The target is prophage pi2 protein 38 from Allobaculum stercoricanis, and the sequence used here may be a single domain of it.

Target sequence: MTKDRLDKVLQAFDYPCAWGLFKTPQVPPYVIYDNGNSRNVYSDERILKTIDSFEIELYHNDYAERLKFENYLTQSGIIWQRFVSDTYISSEDVFQSIYEVVR

The site runs across several β-strands, their connecting loops and a short helical stretch, and mixes acidic side chains with aromatic and aliphatic ones. We approach it with a 90-residue minibinder.

Starting design: VDPEVARQLRQQFDELRRQLGPLITDAQILAILDEAQRRIDDDEDEVVFLVRVRPTFDPDRSYDFRFRFRRRQLFRGGYSYRLRYSRERR

Co-folded model of the target and the binder:
Amino acid sequence: MTKDRLDKVLQAFDYPCAWGLFKTPQVPPYVIYDNGNSRNVYSDERILKTIDSFEIELYHNDYAERLKFENYLTQSGIIWQRFVSDTYISSEDVFQSIYEVVR
Amino acid sequence: VDPEVARQLRQQFDELRRQLGPLITDAQILAILDEAQRRIDDDEDEVVFLVRVRPTFDPDRSYDFRFRFRRRQLFRGGYSYRLRYSRERR
Repeated sequence: MTKDRLDKVLQAFDYPCAWGLFKTPQVPPYVIYDNGNSRNVYSDERILKTIDSFEIELYHNDYAERLKFENYLTQSGIIWQRFVSDTYISSEDVFQSIYEVVR
Repeated sequence: VDPEVARQLRQQFDELRRQLGPLITDAQILAILDEAQRRIDDDEDEVVFLVRVRPTFDPDRSYDFRFRFRRRQLFRGGYSYRLRYSRERR
């Protein structure tokens, strides 16, 4: 997965999206994406391999908005894993879901 | 400390422990998060810092990690905090 391909996929969707951050706060639903972690594969406390990723953060009001986004990613040929699901941010009255996409 | 900030930093602690646990101690993770907390206190939006890890069980090895801490303002004036890392390869 390249950044150029991910840019095209996310920018074509119905929700506002930004790399890194928006210049102005957005009303949910919206998407922020960035370089993700370099996940390590270990053997005997040694790093054998490092796998780079993108991290995608979806801020959403309800389950339907999450499903629409996830269906769009799948239909666009994106292999994604959600590792944070529907974390509620009470001060914002919004749910956060976070995804990893291997580069 | 703001309870929401504490909650988000605890989540980051758990994520780091899962991913870096074989190389890094809880004390080192806490030191990284303390640095991030100081940058939140300094009202910084993004900080990058390097951490060199020398595993106790293999002191002849070292690993360099670049940590990127980012704060994002949300719609109602709250913040989202994310700490991410990459391995520096040489």

All structures and binding outcomes here are computed by a structure prediction model, and none is measured. Each mutant is built on the working design, the best so far, and its substitutions are kept only if it does better. Substitutions are always in the binder, and target residues are marked as such.

## Mutant 1: P22L/R61P/R76Y

All three positions lie in binder loops. P22 rests on target Y42, R61 lies against the like-charged target R46, and R76 contacts target E92, including through a backbone hydrogen bond.

Predicted affinity is lower, and the model cannot place the mutant with confidence. Any benefit from removing the charge repulsion at position 61 may be masked by the other changes or by proline's constraint on the backbone.

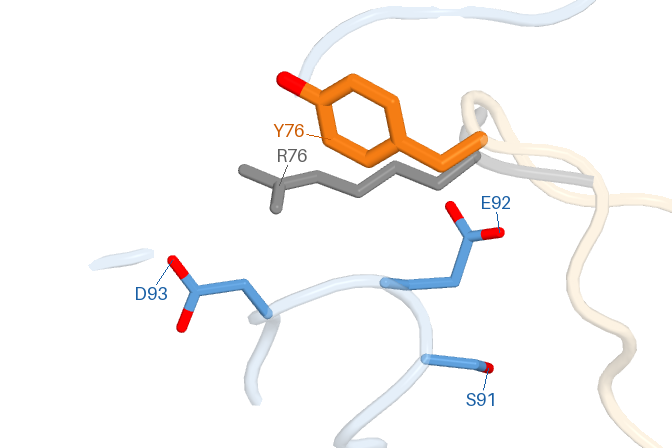
R76Y near target S91, E92 and D93, with the old side chain gray, the new one orange and target residues blue. The close-ups each come from a single predicted structure, whose polar contacts are dashed; the text goes by what most predictions agree on, which may be fewer bonds.

## Mutant 2: F75L

The binder's loop residue F75 lies against target Q26 and V27, and its backbone hydrogen-bonds to target E92.

Predicted binding is greatly reduced, with no reliable pose. Leucine is still hydrophobic but lacks the broad ring, so in this background it may cover too little surface to hold the loop in place.

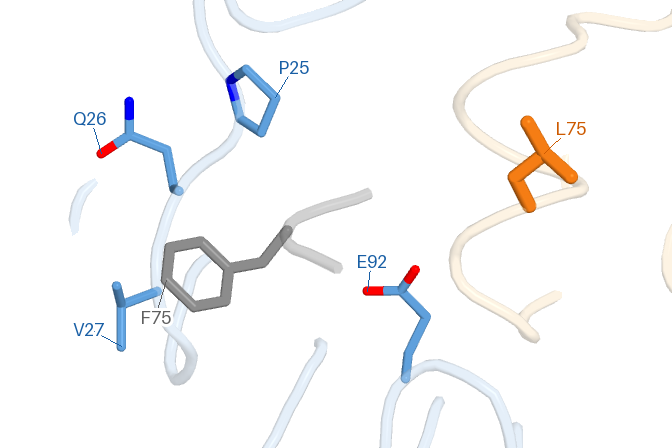
F75L laid onto the earlier pose, beside target P25, Q26, V27 and E92.

## Mutant 3: R7Q/L20V/Y85S

In the binder's first helix, R7 grazes target T87 to I89, and L20 grazes target N40 and Y42. Y85, on the third strand, sits against target N37 and S38 and makes backbone hydrogen bonds to both.

The mutant underperforms badly in silico and has no dependable pose. Y85S is a plausible suspect, since serine offers less packing and favors strands less than tyrosine, but it is not tested alone.

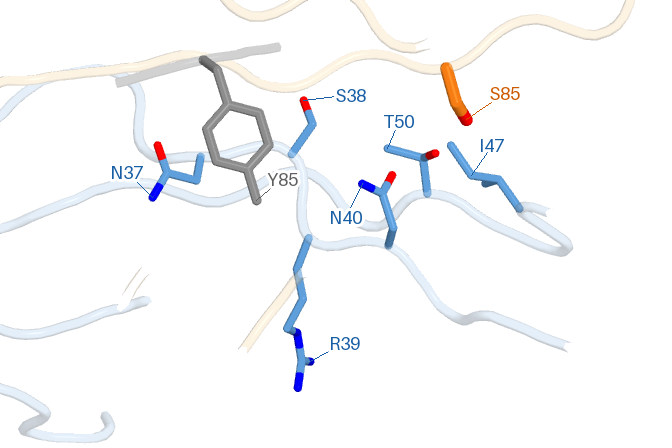
Y85S laid onto the earlier pose, near target N37, S38, R39 and N40.

## Mutant 4: E15D/L23I

E15, in the first helix, only brushes target F83 and V84. The binder's loop residue L23 rests on target Y42 and I47.

Predicted affinity is higher, and this becomes the working design. I23 keeps both partners and also reaches target E45, while D15 makes no lasting contact. The branched isoleucine may fit this patch better, though the credit belongs to the pair.

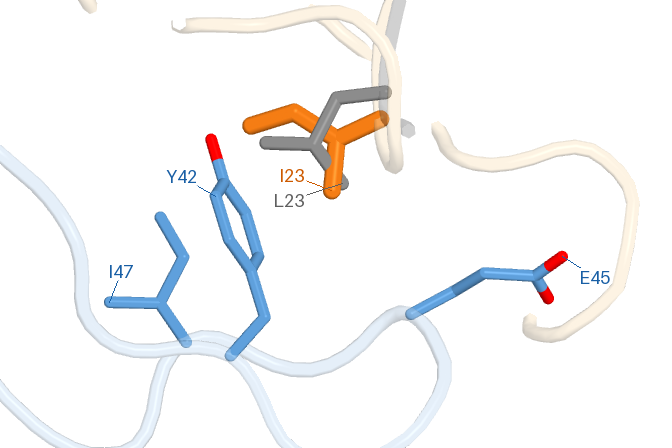
L23I among target Y42, E45 and I47.

## Mutant 5: E4D/F57L/F75L

E4, near the start of the first helix, has no stable partner. In the binder's loops, F57 leans on target E45, and F75 touches target Q26, V27 and E92.

Predicted binding is improved, and all three substitutions are carried forward. D4 packs against target I89 and hydrogen-bonds to target S90 and S91, a natural role for a short carboxylate. L57 adds a backbone hydrogen bond to target E45. L75 lies on target P25 and V27 and keeps its bond to target E92. Elsewhere, binder D15 meets target F83, while binder R72 and L74 lose target D34 and Y59, respectively.

F75L was very costly alone in the starting design, so its effect appears to depend on the rest of the sequence.

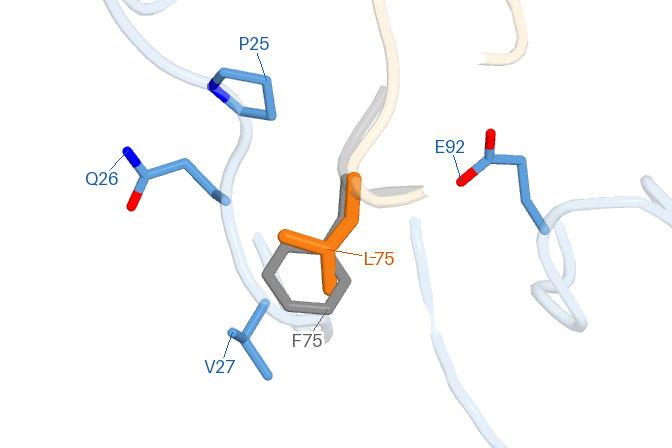
F75L beside target P25, Q26, V27 and E92.

## Mutant 6: R61W/R72V/G78L

R61 lies against target R46. R72, on the second strand, bonds to the backbone of target G20, crosses target I32 and forms a salt bridge with target E57. G78, on the third strand, makes a backbone hydrogen bond to target E92.

Predicted affinity is much lower. Each new residue makes only glancing contact. Valine cannot replace arginine's reach or charge, and leucine may crowd a place where glycine lets the backbone approach closely.

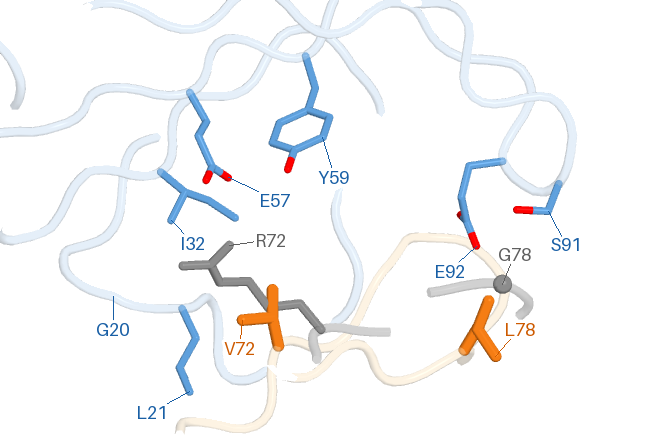
R72V and G78L near target G20, I32, E57, S91 and E92.

## Mutant 7: D58G/L74D/R82D

The binder's loop residue D58 is at the fringe of target E45. On the strands, L74 packs against target E92, and R82 pairs with target E55 while touching target E57 and I98.

Predicted binding is sharply reduced, and no trustworthy pose emerges. Both new aspartates would face target glutamates, so charge repulsion is a likely cause.

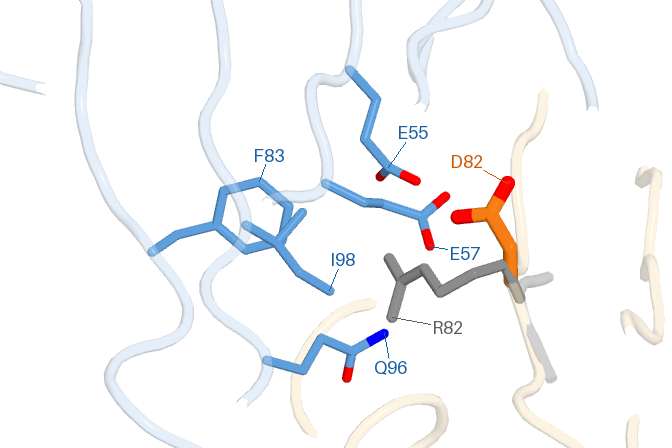
R82D laid onto the earlier pose, near target E55, E57, F83 and I98.

## Mutant 8: L57Y/R87M

The loop residue L57 contacts target E45. R87, on the third strand, lies along target I47 and T50, hydrogen-bonds to target T50 and makes a backbone bond to target S38.

This mutant strongly underperforms in silico. Y57 still engages target E45, but binder I23 and P55 lose it, and I23 also leaves target Y42. M87 retains the packing without the hydrogen bonds. The loss may reflect those missing bonds, a bulky tyrosine displacing its neighbors, or both.

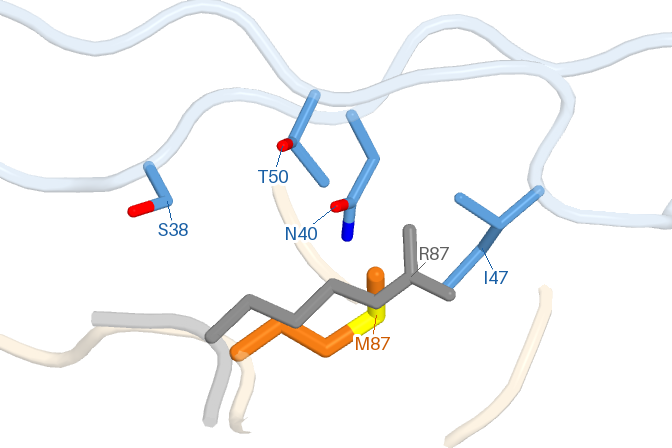
R87M near target S38, N40, I47 and T50.

## Mutant 9: R7H

In the working design, R7 of the first helix hydrogen-bonds to the backbone of target Y88.

Predicted affinity is higher, and H7 joins the working design. Histidine makes the same bond, and the gains appear elsewhere: binder Q12 meets target I98, binder Y63 meets target R46, and binder R89 forms a salt bridge with target D52. The local contact does not explain the result, though a shorter side chain may let the binder settle differently.

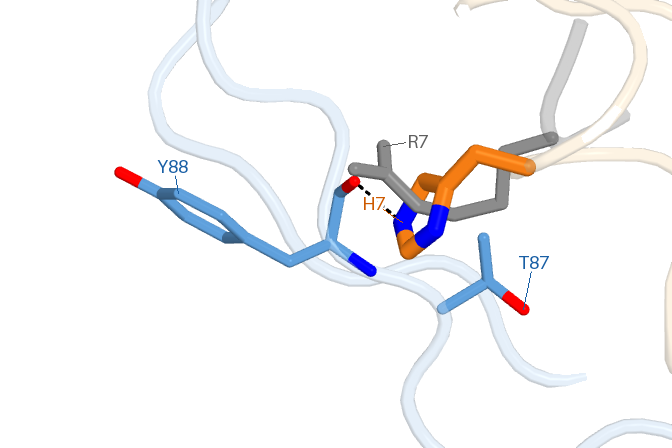
R7H beside target T87 and Y88.

## Mutant 10: D42Q/L50R/E88R

D42 is in the binder's second helix, L50 in its first strand and E88 in a loop. None has a persistent contact with the target.

Predicted binding is greatly reduced. The new residues also stay clear of the target, yet the pose shifts, and binder H7 and Q8 lose their hold on target T87 to I89. The effect is presumably indirect, perhaps because arginine at position 50 disturbs the binder's fold or because the net charge becomes more positive.

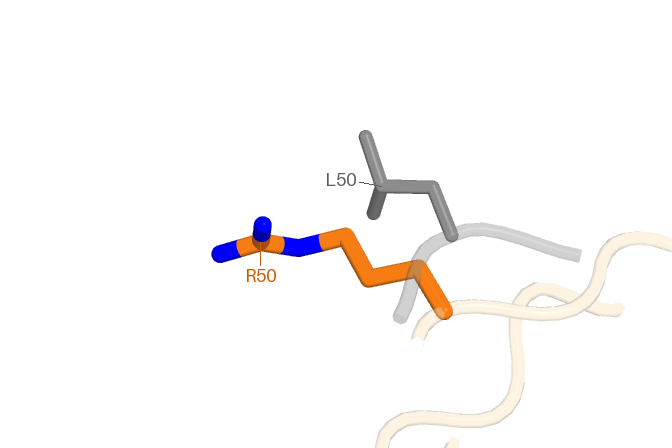
L50R with the old binder laid onto the new pose and no target residue close enough to draw.

## Mutant 11: D15T/R61Q/R84Y

The helical D15 touches target F83, and the loop residue R61 adjoins target R46. R84, on the third strand, runs along target D34 to G36, with a salt bridge to target D34 and a hydrogen bond to the backbone of target N35.

The mutant underperforms in silico. T15 stays on target F83, Q61 all but leaves target R46, and Y84 turns to target E55 and E57. Trading a salt bridge for a neutral hydrogen bond may be the cost. The first helix also changes its grip: binder H7 and Q8 lose contacts, while D4 regains target I89 and S90, which it no longer holds in the working design.

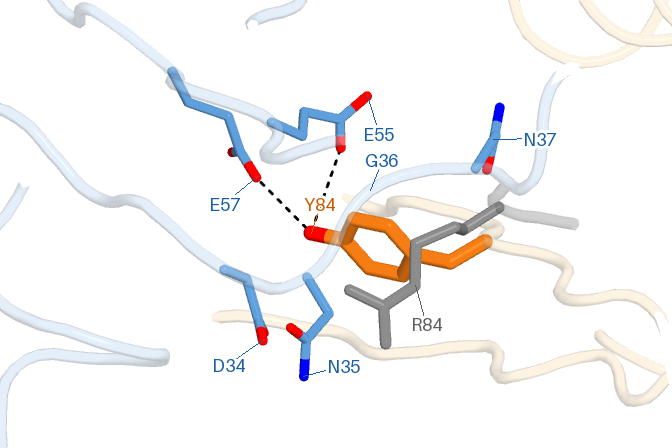
R84Y near target D34, N35, G36, E55 and E57.

## Mutant 12: H7R/Q19R

Both positions are in the first helix. H7 bonds to the backbone of target Y88, while Q19 lies against target R39 and makes a backbone hydrogen bond to target Y42.

Predicted affinity falls steeply. R7 keeps its bond, but R19 gives up both partners for a salt bridge with target E100, and binder Q8, Q11 and Q12 lose contacts. Reversing R7H probably accounts for part of the drop. Repulsion from target R39 may add to it by steering R19 away.

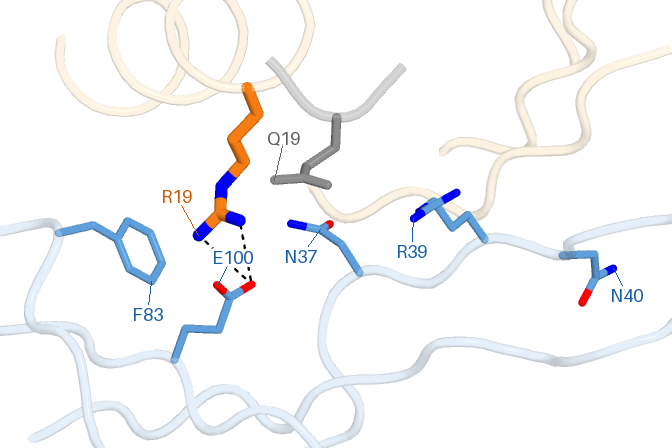
Q19R near target N37, R39, N40, F83 and E100.

## Mutant 13: Q12F/Y85N/R89H

The helical Q12 touches target I98, and the strand residue Y85 pairs with target N37 and S38. R89, in the binder's tail, rests on target T50 and forms a salt bridge with target D52.

Predicted binding is much reduced, and the pose is uncertain. As in mutant 3, a smaller polar residue at position 85 accompanies the loss, hinting that tyrosine supports the strand pairing. The mostly neutral histidine would also be a poor partner for target D52.

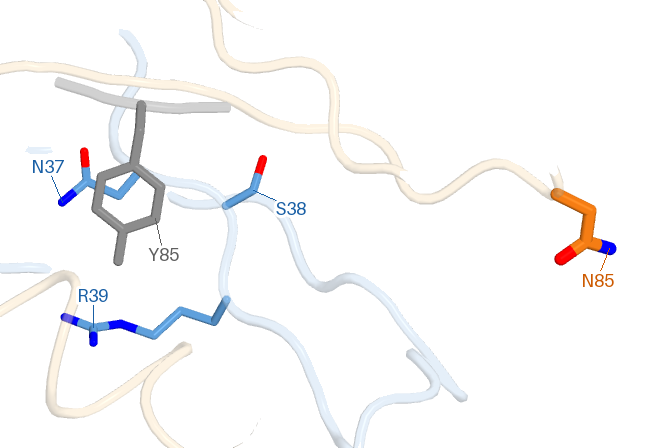
Y85N laid onto the earlier pose, beside target N37, S38 and R39.

## Mutant 14: R76T/R82Y

The loop residue R76 contacts target E92. R82, on the third strand, forms a salt bridge with target E55, hydrogen-bonds to target N37 and touches target F83.

The pair underperforms by a wide margin in silico. T76 adds hydrogen bonds to target S91 and E92, and Y82 bonds to target E55 but loses the other partners. Contacts from the first helix are lost too. Neutral hydrogen bonds may be poor compensation for removing positive charge from this acidic surface.

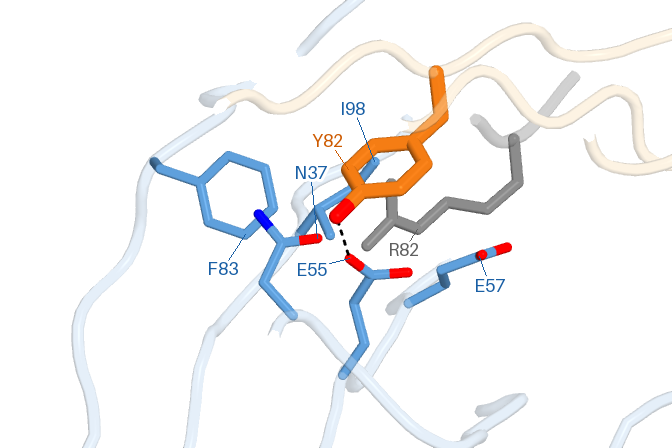
R82Y near target N37, E55, E57, F83 and I98.

## Mutant 15: R76K

Here only the loop residue R76 changes. It packs against target E92 and bonds to it through the backbone.

Predicted affinity is far lower, and the model finds no convincing pose. Lysine preserves the charge and could make the same backbone bond, so the contacts do not explain the loss. Arginine's longer reach or flat guanidinium group may matter, which would fit the results with tyrosine and threonine.

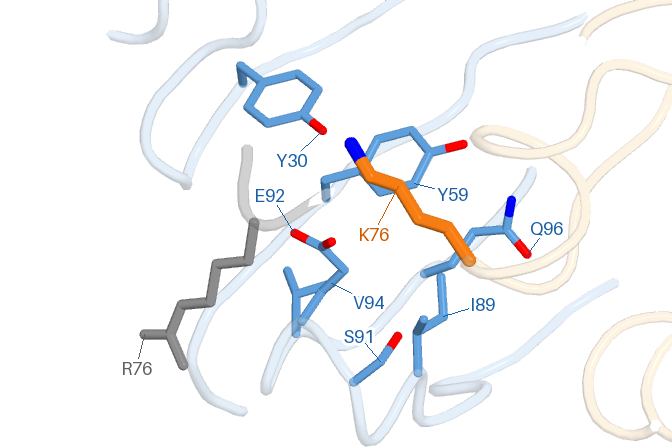
R76K laid onto the earlier pose, near target Y30, Y59, E92 and V94.

## Mutant 16: R72H

From the second strand, R72 reaches the backbone of target G20, the side chain of target I32 and the charge of target E57.

Predicted binding is reduced. H72 packs among target Y30, I32 and Y59 and hydrogen-bonds to target Y30, but the salt bridge and the bond to target G20 are gone. The first helix changes its grip as in mutant 11. Together with R72V, this suggests that the position needs length and charge more than additional packing.

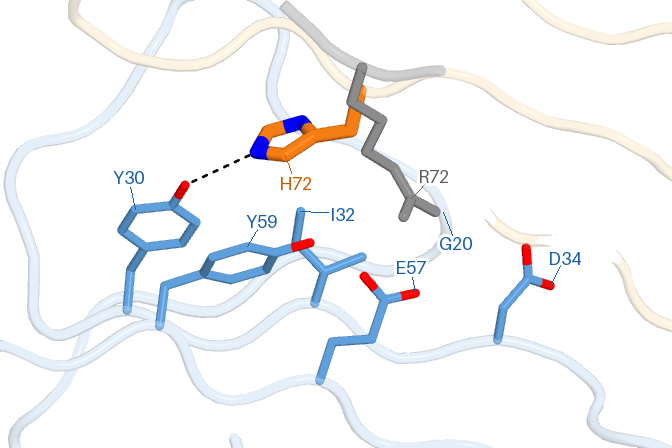
R72H among target G20, Y30, I32, E57 and Y59.

## Mutant 17: L75D/R76S/R82S

The loop residue L75 covers target P25 and V27, and both it and R76 make backbone bonds to target E92. The strand residue R82 pairs with target E55.

The mutant underperforms severely in silico and cannot be placed reliably. A carboxylate is ill suited to the hydrophobic patch, and the serines remove positive charge near glutamates. Any of these changes could be responsible.

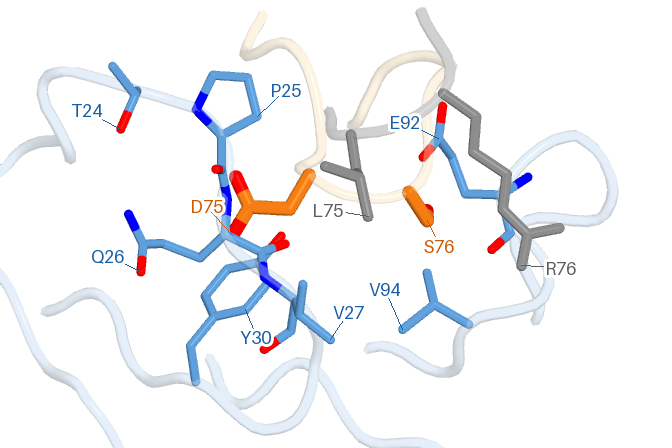
L75D and R76S laid onto the earlier pose, near target P25, Q26, V27 and E92.

## Mutant 18: R87Y

On the third strand, R87 packs along target I47 and T50 and hydrogen-bonds to target T50 and, through the backbone, to target S38.

Predicted affinity is much lower. Y87 only skims target S38 and N40, and binder H7 and Q8 again lose contacts while D4 gains them. Methionine kept the packing alone, and tyrosine keeps neither packing nor bonds, so the position probably needs a flexible chain with a polar tip.

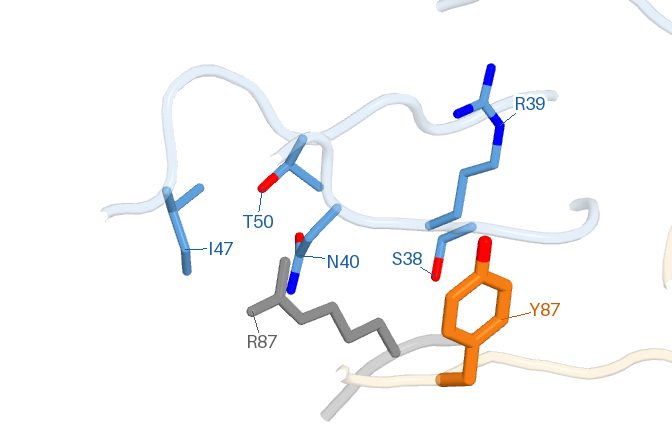
R87Y near target S38, N40, I47 and T50.

## Mutant 19: R76K/E88R

Of these binder loop residues, R76 contacts target E92 and E88 has no regular partner.

Predicted binding is greatly reduced, with no credible pose. R76K alone behaves the same way, so extra positive charge at position 88 does not appear to rescue it.

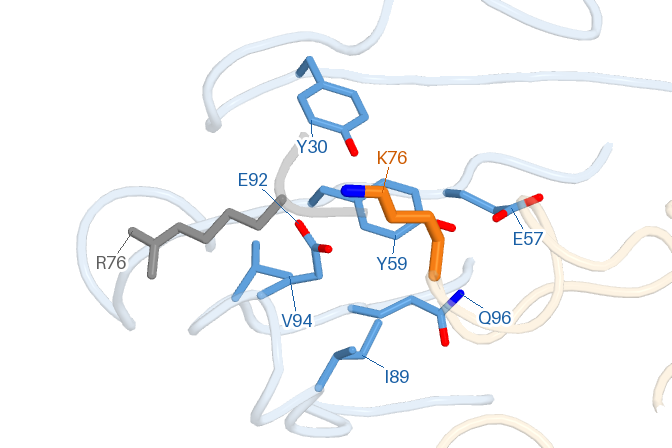
R76K laid onto the earlier pose, near target Y30, E57, Y59 and E92.

## The final design

The best design is mutant 9, which carries E4D/R7H/E15D/L23I/F57L/F75L. It far outperforms the starting design in silico, and its interface is predicted with confidence.

Final sequence: VDPDVAHQLRQQFDDLRRQLGPIITDAQILAILDEAQRRIDDDEDEVVFLVRVRPTLDPDRSYDFRFRFRRRQLLRGGYSYRLRYSRERR

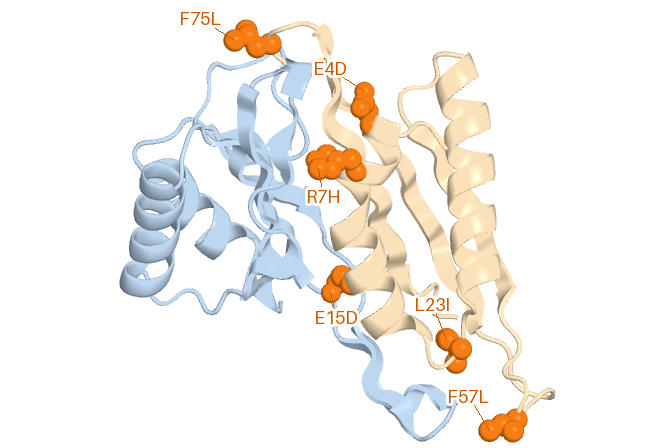
The final complex, with the target pale blue, the binder pale orange and the side chains that differ from the start as orange spheres.

## What the target wants

The predictions favor binder arginines facing the target's acidic residues: R70 and R84 at target D34, R72 at target E57, R82 at target E55 and R89 at target D52. Single substitutions give the clearest support for R72, for R76 beside target E92, and for R87 along target I47 and T50. The case for the others rests on contacts or combined changes.

Backbone hydrogen bonds also carry the modelled interface, from binder positions 75 to 78 to target E92, and from binder Y85 to target N37 and S38. The results point to keeping glycine at 78 and tyrosine at 85, though neither is tested alone.

Around these, the favored design places aliphatic side chains: I23 on target Y42 and I47, L57 by target E45 and, depending on background, L75 on target P25 and V27. Its first helix offers polar residues, with H7 at target Y88, D15 at target F83 and a neutral Q19 beside target R39.

The predictions argue against acids facing the target's glutamates or its hydrophobic patch, and against replacing interface arginines, even with lysine at position 76. They also advise caution at positions that never touch the target, where changes can still shift the pose.